Reading a minibinder's interface with chemotaxis protein CheW

The surface of bacterial CheW that this binder covers is built largely of beta strands, bordered by loops and short helical segments, and it mixes hydrophobic side chains with charges of both signs. The binder is a 93-residue miniprotein. Every structure here is modeled, so read each effect on binding as a prediction rather than a measurement.

The target sequence is: MGPDTKGDLFQSSHVMTLDKYLTFTLGEEEYGLEILKVREIIGLMEITHVPRMPEFVRGVINLRGKIIPVIDLRLKFGMRATDDTRETCIIVVDLEGTNMGVVVDRVSEVLDISPEEVEETPEFGTAVDTAFIMGMGKAGDRVVMLLDIGKVLTGEEMTALAGAQDDGSTGTRDESRSDNP

The starting binder is: SYIAREFARRIRAAKGRPYEELLALAKEMQEAYVMGRLSKREMMRLFEYFEEVNPNVFMFLTEEDNLFFIMREGGRPYARRFNAAEVKREALQ

Predicted starting complex, target first:
């Protein structure tokens, strides 16, 4: 039996990120997203409305000098948006170098969900398009819908939101032949 | 190293204080680490001290040396990531 060197400080839980999820609620359902995509969780702050955007776009925030577009996942998913409360948060995510705020009803916890604990989502009966779902994970007695937050927005929606950020003021970006998938 | 001992002293002094003081220390530690003044081994040791001072705090490094600071309980959950490249760029200005 070769020892896994238990005294080696490099095997600490402090260097492991692949199976960690930030969980949150939208309405009465619990969702999760990969912690590696999270930049910051902040309390709700003043959101500046931006005209001529899709309904799910709440506007922009100024986070320490950076203009970050903010969307409401409840509206994106066709849910009824509830009034904001003290628990309402913005999760700032990093999607391929683009920052985006996501309004959620409440952040719950950060937990480990191994790939073995992720089950496929049923094809029927989900409120959210299964294209956005990585699977269903367990959190104690609860089931958490694991979102692929990078797939929630279309390429066009991502481009529109990117145009609202800091570099959106650099004139017209006509790069339809660029890295658009 | 003496830098690691100074951080350890400052972490102990933050016991019982708001988590924002530990967050500020975590940011300084990340800067020291990405600038080569702390080793990875020293960072891991200091993370353990944070958790001893405030059991609701959990910290880790990604493979890209980005630091996560997470507050799990004690009211409202909190998380913040300090990207190594951004921290290094800011420190060099």
């Amino acid at each position: 039996m070769g020892p896994d060197t238990k005294g080696d400080l490099f095997q600490s839980s402090h260097v492991m990120t692949l199976d960690k999820y930030l969980t949150f609620t939208l309405g009465e359902e619990e969702y999760g997203l990969e912690i590696l995509k999270v930049r910051e969780i902040i309390g709700l702050m003043e959101i500046t409305h931006v005209p001529r955007m899709p309904e799910f776009v709440r506007g922009v925030i100024n986070l320490r000098g950076k203009i970050i577009p903010v969307i409401d996942l409840r509206l994106k998913f066709g849910m009824r948006a509830t009034d904001d409360t003290r628990e309402t948060c913005i999760i700032v995510v990093d999607l391929e170098g683009t920052n985006m705020g996501v309004v959620v009803d409440r952040v719950s916890e950060v937990l480990d969900i191994s790939p073995e604990e992720v089950e496929e989502t049923p094809e029927f009966g989900t409120a959210v398009d299964t294209a956005f779902i990585m699977g269903m994970g367990k959190a104690g007695d609860r089931v958490v819908m694991l979102l692929d937050i990078g797939k929630v927005l279309t390429g066009e929606e991502m481009t529109a939101l990117a145009g609202a950020q800091d570099d959106g003021s650099t004139g017209t970006r006509d790069e339809s032949r660029s890295d658009n998938p | 190293s003496y830098i690691a001992r100074e951080f350890a002293r400052r972490i102990r002094a933050a016991k019982g204080r708001p988590y924002e003081e530990l967050l500020a220390l975590a940011k300084e530690m990340q800067e020291a680490y990405v600038m080569g003044r702390l080793s990875k081994r020293e960072m891991m040791r200091l993370f353990e001290y944070f958790e001893e001072v405030n059991p609701n705090v959990f910290m880790f490094l990604t493979e890209e040396d980005n630091l996560f600071f997470i507050m799990r309980e004690g009211g409202r959950p909190y998380a913040r990531r300090f990207n190594a490249a951004e921290v290094k760029r800011e420190a060099l200005q």

Each variant makes one substitution in the current lead, the best design up to that point, beginning with the starting binder.

The binder's Arg72, on its second strand, sits near a like charge, CheW's Lys20. Is the effect of Arg72 to Val on predicted affinity positive, negative, or null? Negative. The variant has no reliable pose to explain why, but removing an apparent repulsion evidently need not help.

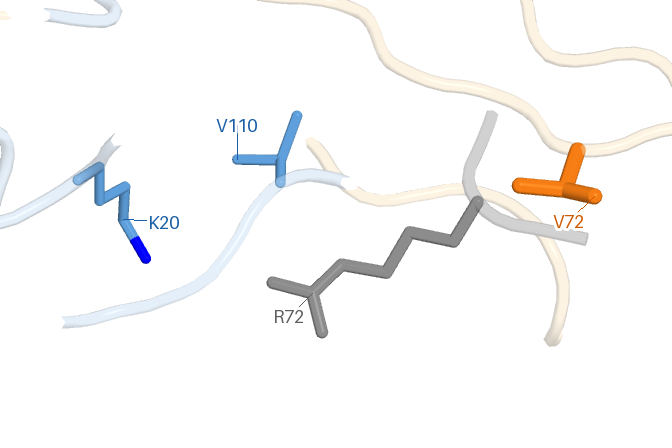
Arg72 to Val, laid onto the earlier pose, with the old side chain gray, the new one orange, and CheW's Lys20 and Val110 blue. The close-ups each come from a single predicted structure, whose polar contacts are dashed; the text goes by what most predictions agree on, which may be fewer bonds.

On the binder's third strand, Arg76 hydrogen-bonds to the backbone of CheW's Arg86. Does the Arg76 to Met variant lose affinity? Yes, a loss is predicted, and its placement becomes uncertain. Methionine's side chain cannot donate a hydrogen bond, which may be the cause.

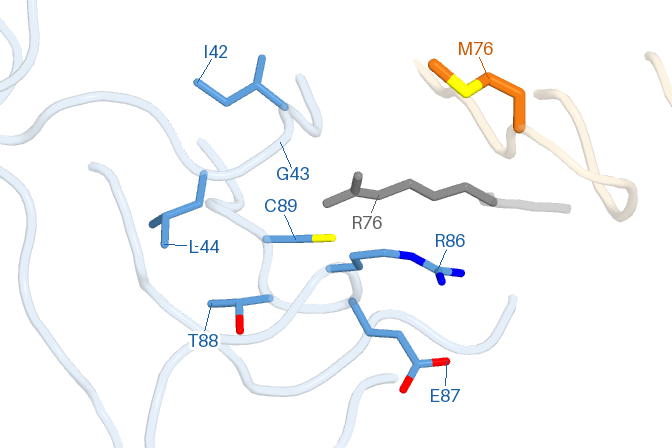
Arg76 to Met, laid onto the earlier pose near CheW's Arg86, Glu87 and Cys89.

Glu51, in the binder's third helix, rests against CheW's His14. Does the Glu51 to Asp variant retain less affinity than the current lead? Yes, it is expected to retain less. No dependable pose emerges, though aspartate, equal in charge but shorter, may reach the histidine less well.

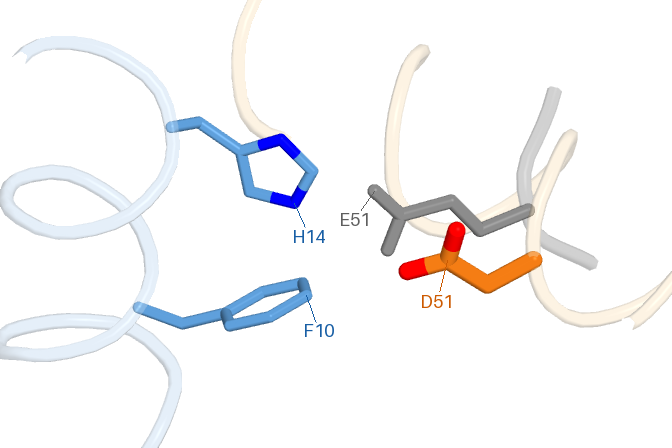
Glu51 to Asp beside CheW's Phe10 and His14.

The binder's loop residue Asn83 only grazes CheW's Arg39. What is the verdict on Asn83 to Asp? Strongly beneficial in the prediction, and this variant becomes the current lead. Asp83 forms a salt bridge with Arg39, the likely source of the gain, since the side chain adds charge with little change in shape. Elsewhere, binder Phe58 and Phe68 gain contact with CheW's Val110 and Val38, respectively, and binder Arg72 hydrogen-bonds to the backbone of CheW's Ser108.

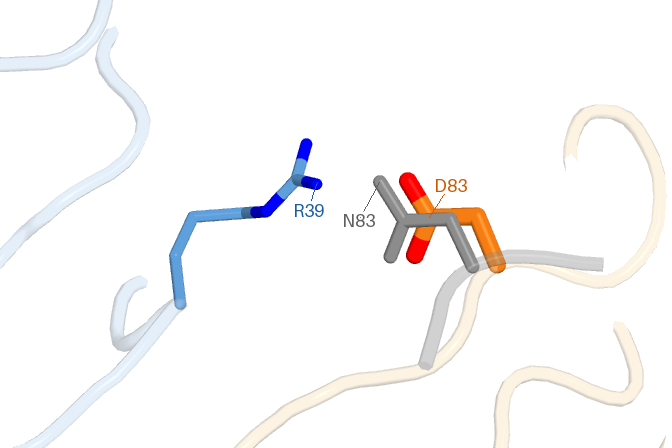
Asn83 to Asp beside CheW's Arg39.

Ala79, on the binder's third strand, lies against CheW's Ile41 and shares a backbone hydrogen bond with it. How would you describe the impact of Ala79 to Thr on binding? Sharply negative, the prediction says, with no settled pose. Threonine's hydroxyl, or its branching next to the backbone, may suit this hydrophobic spot poorly.

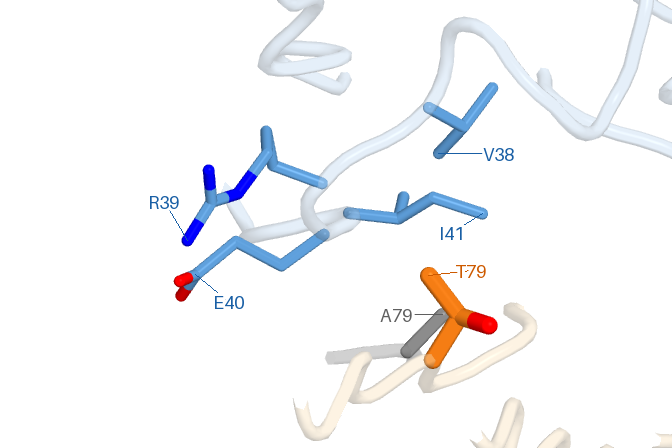
Ala79 to Thr alongside CheW's Val38 through Ile41.

Back in the binder's loop, Asp83 pairs with CheW's Arg39. Is the effect of Asp83 to Ser on computed affinity positive, negative, or null? Negative, by a wide margin. The binder can no longer be placed with confidence. Serine is neutral, like the original asparagine, which suggests that the charge is what matters.

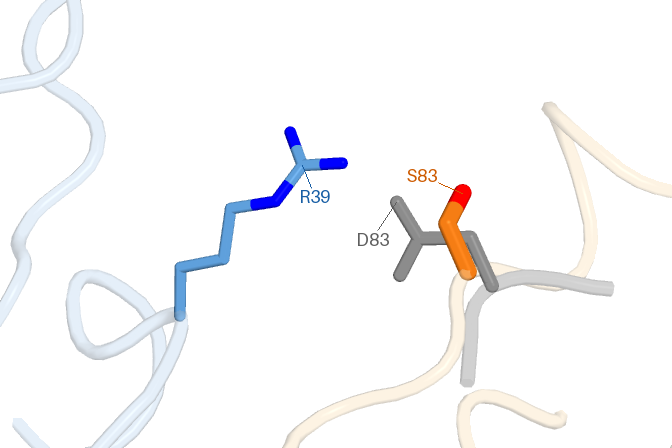
Asp83 to Ser beside CheW's Arg39.

The binder's third-strand Arg80 forms a salt bridge with CheW's Glu40, but also touches the target's like-charged Arg64. Does the Arg80 to Leu variant lose affinity? Yes, the predicted loss is large, and the pose is unresolved. The salt bridge probably outweighs any repulsion.

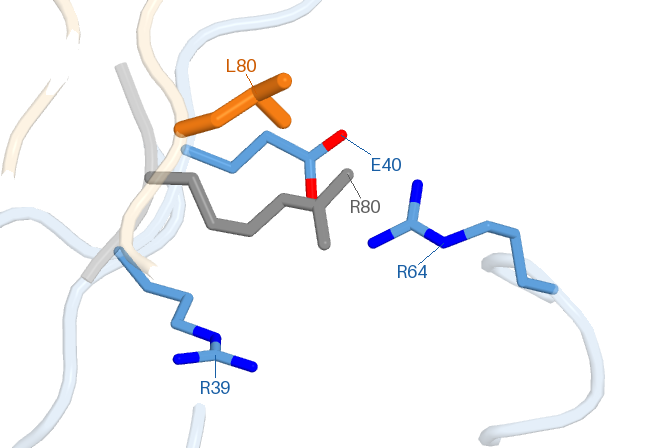
Arg80 to Leu near CheW's Arg39, Glu40 and Arg64.

The binder's Ala79 still meets CheW's Ile41 through packing and backbone pairing. Does the Ala79 to Leu variant retain less affinity than the current lead? No, it is predicted to hold more, and it takes over as the lead. Leucine keeps those contacts and adds CheW's Val38 and Glu40, while binder Phe68 lets go of Val38. Unlike threonine, leucine is nonpolar and branches farther from the backbone, so it plausibly fills the space more comfortably.

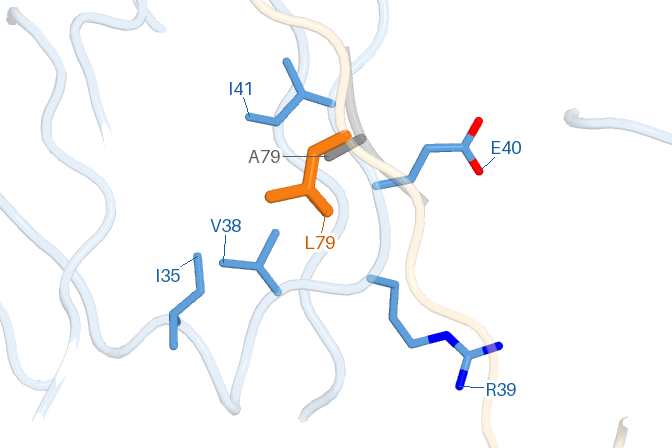
Ala79 to Leu among CheW's Ile35, Val38, Glu40 and Ile41.

Phe68, on the binder's second strand, covers CheW's Ile35 and Leu36. What is the verdict on Phe68 to Ala? Severely detrimental to modeled binding. Alanine makes no lasting contact with the target, presumably because a methyl group cannot reach the hydrophobic patch that the ring covers.

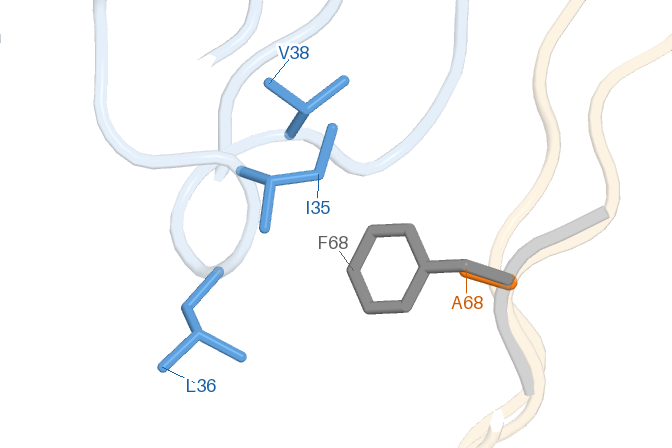
Phe68 to Ala near CheW's Ile35, Leu36 and Val38.

Phe58, on the binder's first strand, just brushes CheW's Lys20 and Val110. How would you describe the impact of Phe58 to Glu on predicted binding? Negligible, most likely, so the current lead stays. Glu58 forms a salt bridge with Lys20, and binder Thr62 and Phe68 reach CheW's Met16, but binder Phe60 and Leu79 lose CheW's Ile35 and Glu40, respectively. These and other shifts may cancel out.

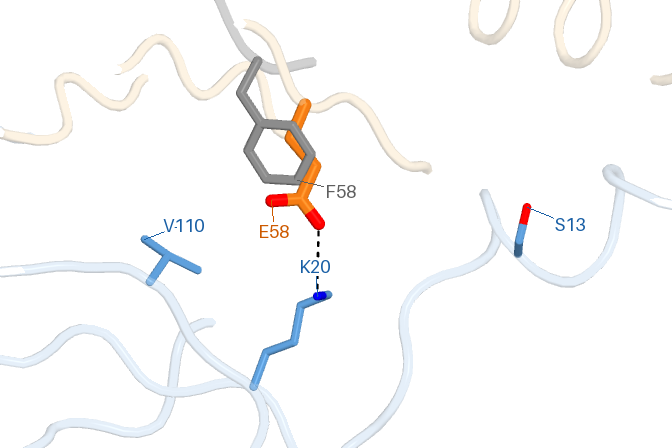
Phe58 to Glu near CheW's Ser13, Lys20 and Val110.

On the same binder strand, Phe60 nestles among CheW's His14, Met16, Lys20 and Ile35. Is the effect of Phe60 to Gln on expected affinity positive, negative, or null? Negative. Glutamine keeps His14 and Met16 and hydrogen-bonds to the backbone of CheW's Ser13, but gives up Lys20 and Ile35. The new bond seems a poor trade for the ring's broad packing.

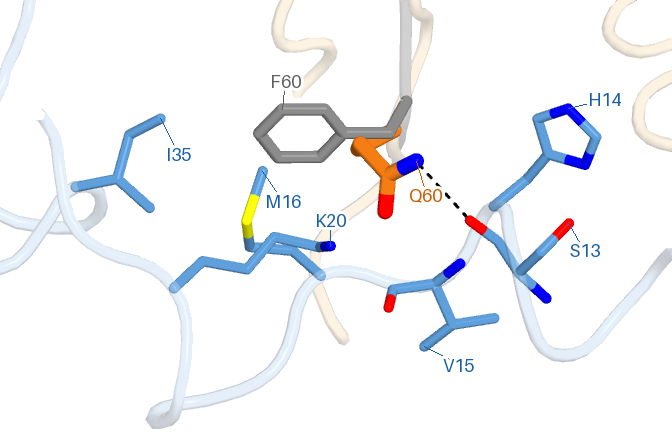
Phe60 to Gln among CheW's Ser13, His14, Met16, Lys20 and Ile35.

The binder's Arg80 remains paired with CheW's Glu40, close to the target's Arg64. Does the Arg80 to Tyr variant lose affinity? Yes, computed affinity falls steeply. Tyrosine finds no stable contact, and binder Leu79 also loses touch with Glu40. A hydroxyl apparently cannot stand in for the positive charge.

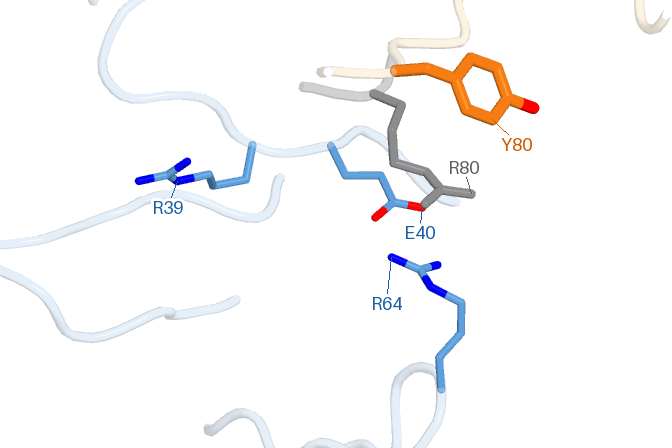
Arg80 to Tyr near CheW's Arg39, Glu40 and Arg64.

Arg80 to Phe replaces that same partner of CheW's Glu40 with a nonpolar ring. Does this variant retain less affinity than the current lead? Yes, far less is predicted. Phenylalanine does lie against Glu40, and binder Thr62 picks up CheW's Met16, but the salt bridge is gone. Leucine, tyrosine and phenylalanine all lack the charge, which is the simplest explanation for their shared result.

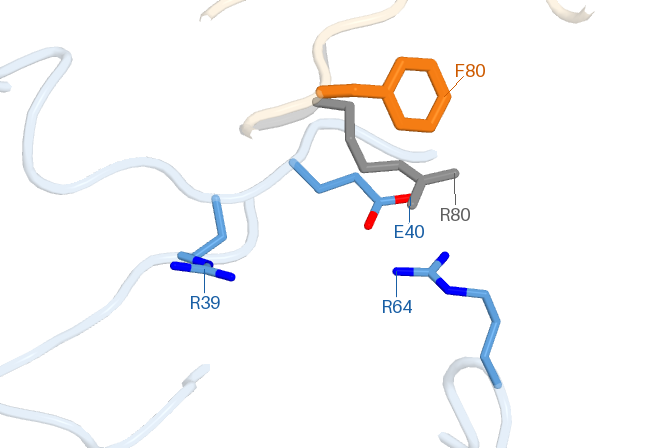
Arg80 to Phe near CheW's Arg39, Glu40 and Arg64.

Pro77, on the binder's third strand, touches CheW's Val107. What is the verdict on Pro77 to Tyr? About neutral in the prediction, so it is not carried forward. Tyrosine keeps Val107 and spreads onto CheW's Ser108 and Glu109, but binder Arg72 loses its hydrogen bond to Ser108, perhaps offsetting the added packing.

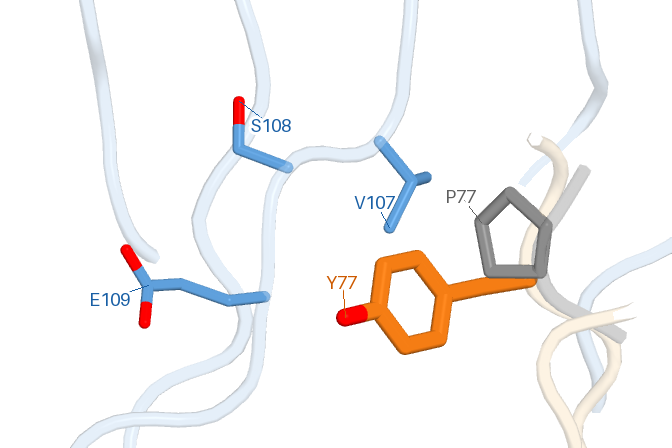
Pro77 to Tyr alongside CheW's Val107, Ser108 and Glu109.

Asn54 lies in a binder loop and has no persistent contact with CheW. How would you describe the impact of Asn54 to Val on modeled binding? Negligible, most likely, and the current lead is unchanged. The backbone of binder Met59 gains a hydrogen bond to CheW's His14, but valine itself stays clear of the target, which probably explains the indifference.

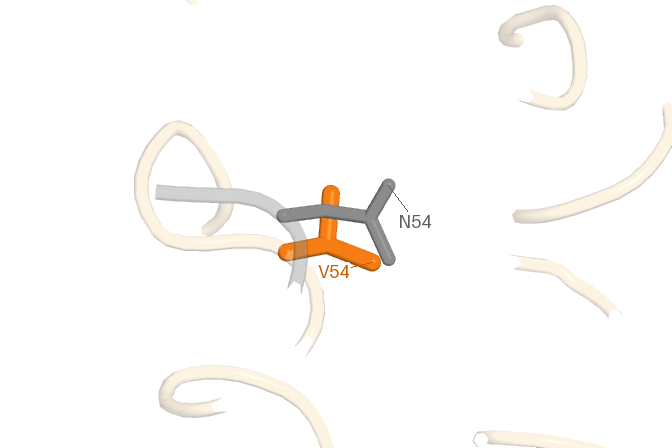
Asn54 to Val, with no CheW residue close enough to draw.

Return to the binder's Phe60, whose ring contacts CheW's His14, Met16, Lys20 and Ile35. Is the effect of Phe60 to Glu on predicted affinity positive, negative, or null? Negative. Glutamate forms a salt bridge with Lys20 but abandons the ring's other partners, and binder Glu51 loses a hydrogen bond to His14. As with glutamine, a polar gain appears too small to repay the lost packing.

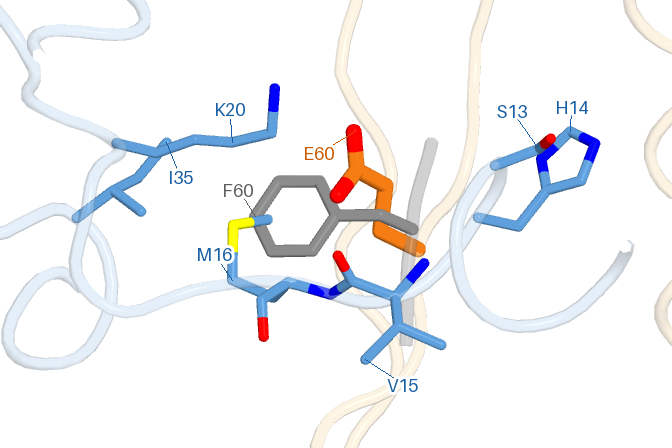
Phe60 to Glu among CheW's His14, Met16, Lys20 and Ile35.

The binder's Pro77 still rests on CheW's Val107. Does the Pro77 to Leu variant lose affinity? No, it is predicted to gain, and it becomes the current lead. Leucine contacts CheW's Val107 and Glu109, and binder Arg81 gains a hydrogen bond to the backbone of CheW's Val38. Its advantage over tyrosine may be that it adds packing while sparing the bond from binder Arg72 to CheW's Ser108.

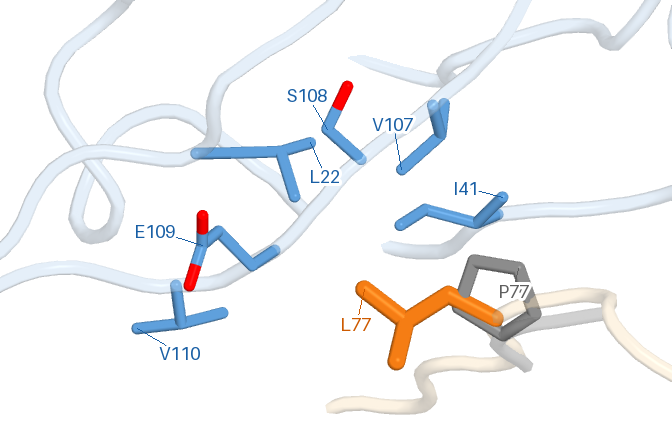
Pro77 to Leu near CheW's Leu22, Ile41, Val107 and Glu109.

The best design overall combines Asn83 to Asp, Ala79 to Leu and Pro77 to Leu. It has a confidently modeled interface and is predicted to bind far better than the start.

Its sequence is: SYIAREFARRIRAAKGRPYEELLALAKEMQEAYVMGRLSKREMMRLFEYFEEVNPNVFMFLTEEDNLFFIMREGGRLYLRRFDAAEVKREALQ

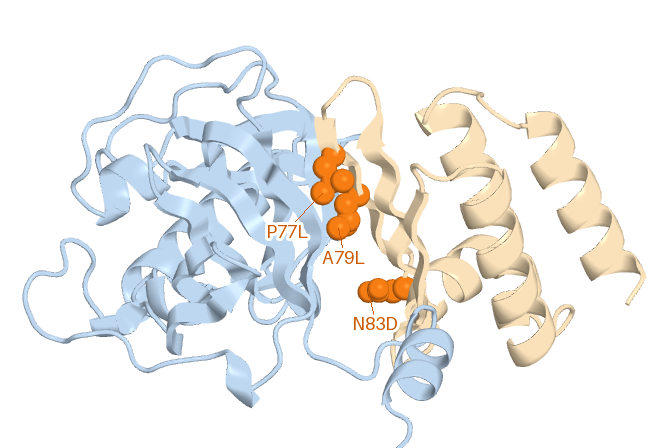
The final complex, with CheW pale blue, the binder pale orange, and the side chains that differ from the start as orange spheres.

What does CheW want from a binder? The predictions favor a strand whose positions 79 and 81 pair backbone to backbone with the target's Ile41 and Arg39, supported by complementary charges. Binder Arg80 faces CheW's Glu40, and binder Asp83 faces CheW's Arg39. Binder Arg81 and Glu86 add salt bridges to the target's Asp94 and Arg39, respectively, though no variant tests them. For packing, the predictions prefer leucine at binder positions 77 and 79, and phenylalanine at 60 and 68 over the target's Met16, Ile35 and Leu36 region. They also favor keeping the binder's Glu51, Arg72 and Arg76.

On the binder, the same predictions argue against removing the charge at 80 or 83, placing threonine at 79, shrinking the ring at 68 to a methyl group, or trading the ring at 60 for a polar contact. A new salt bridge looks most useful where it costs no existing packing.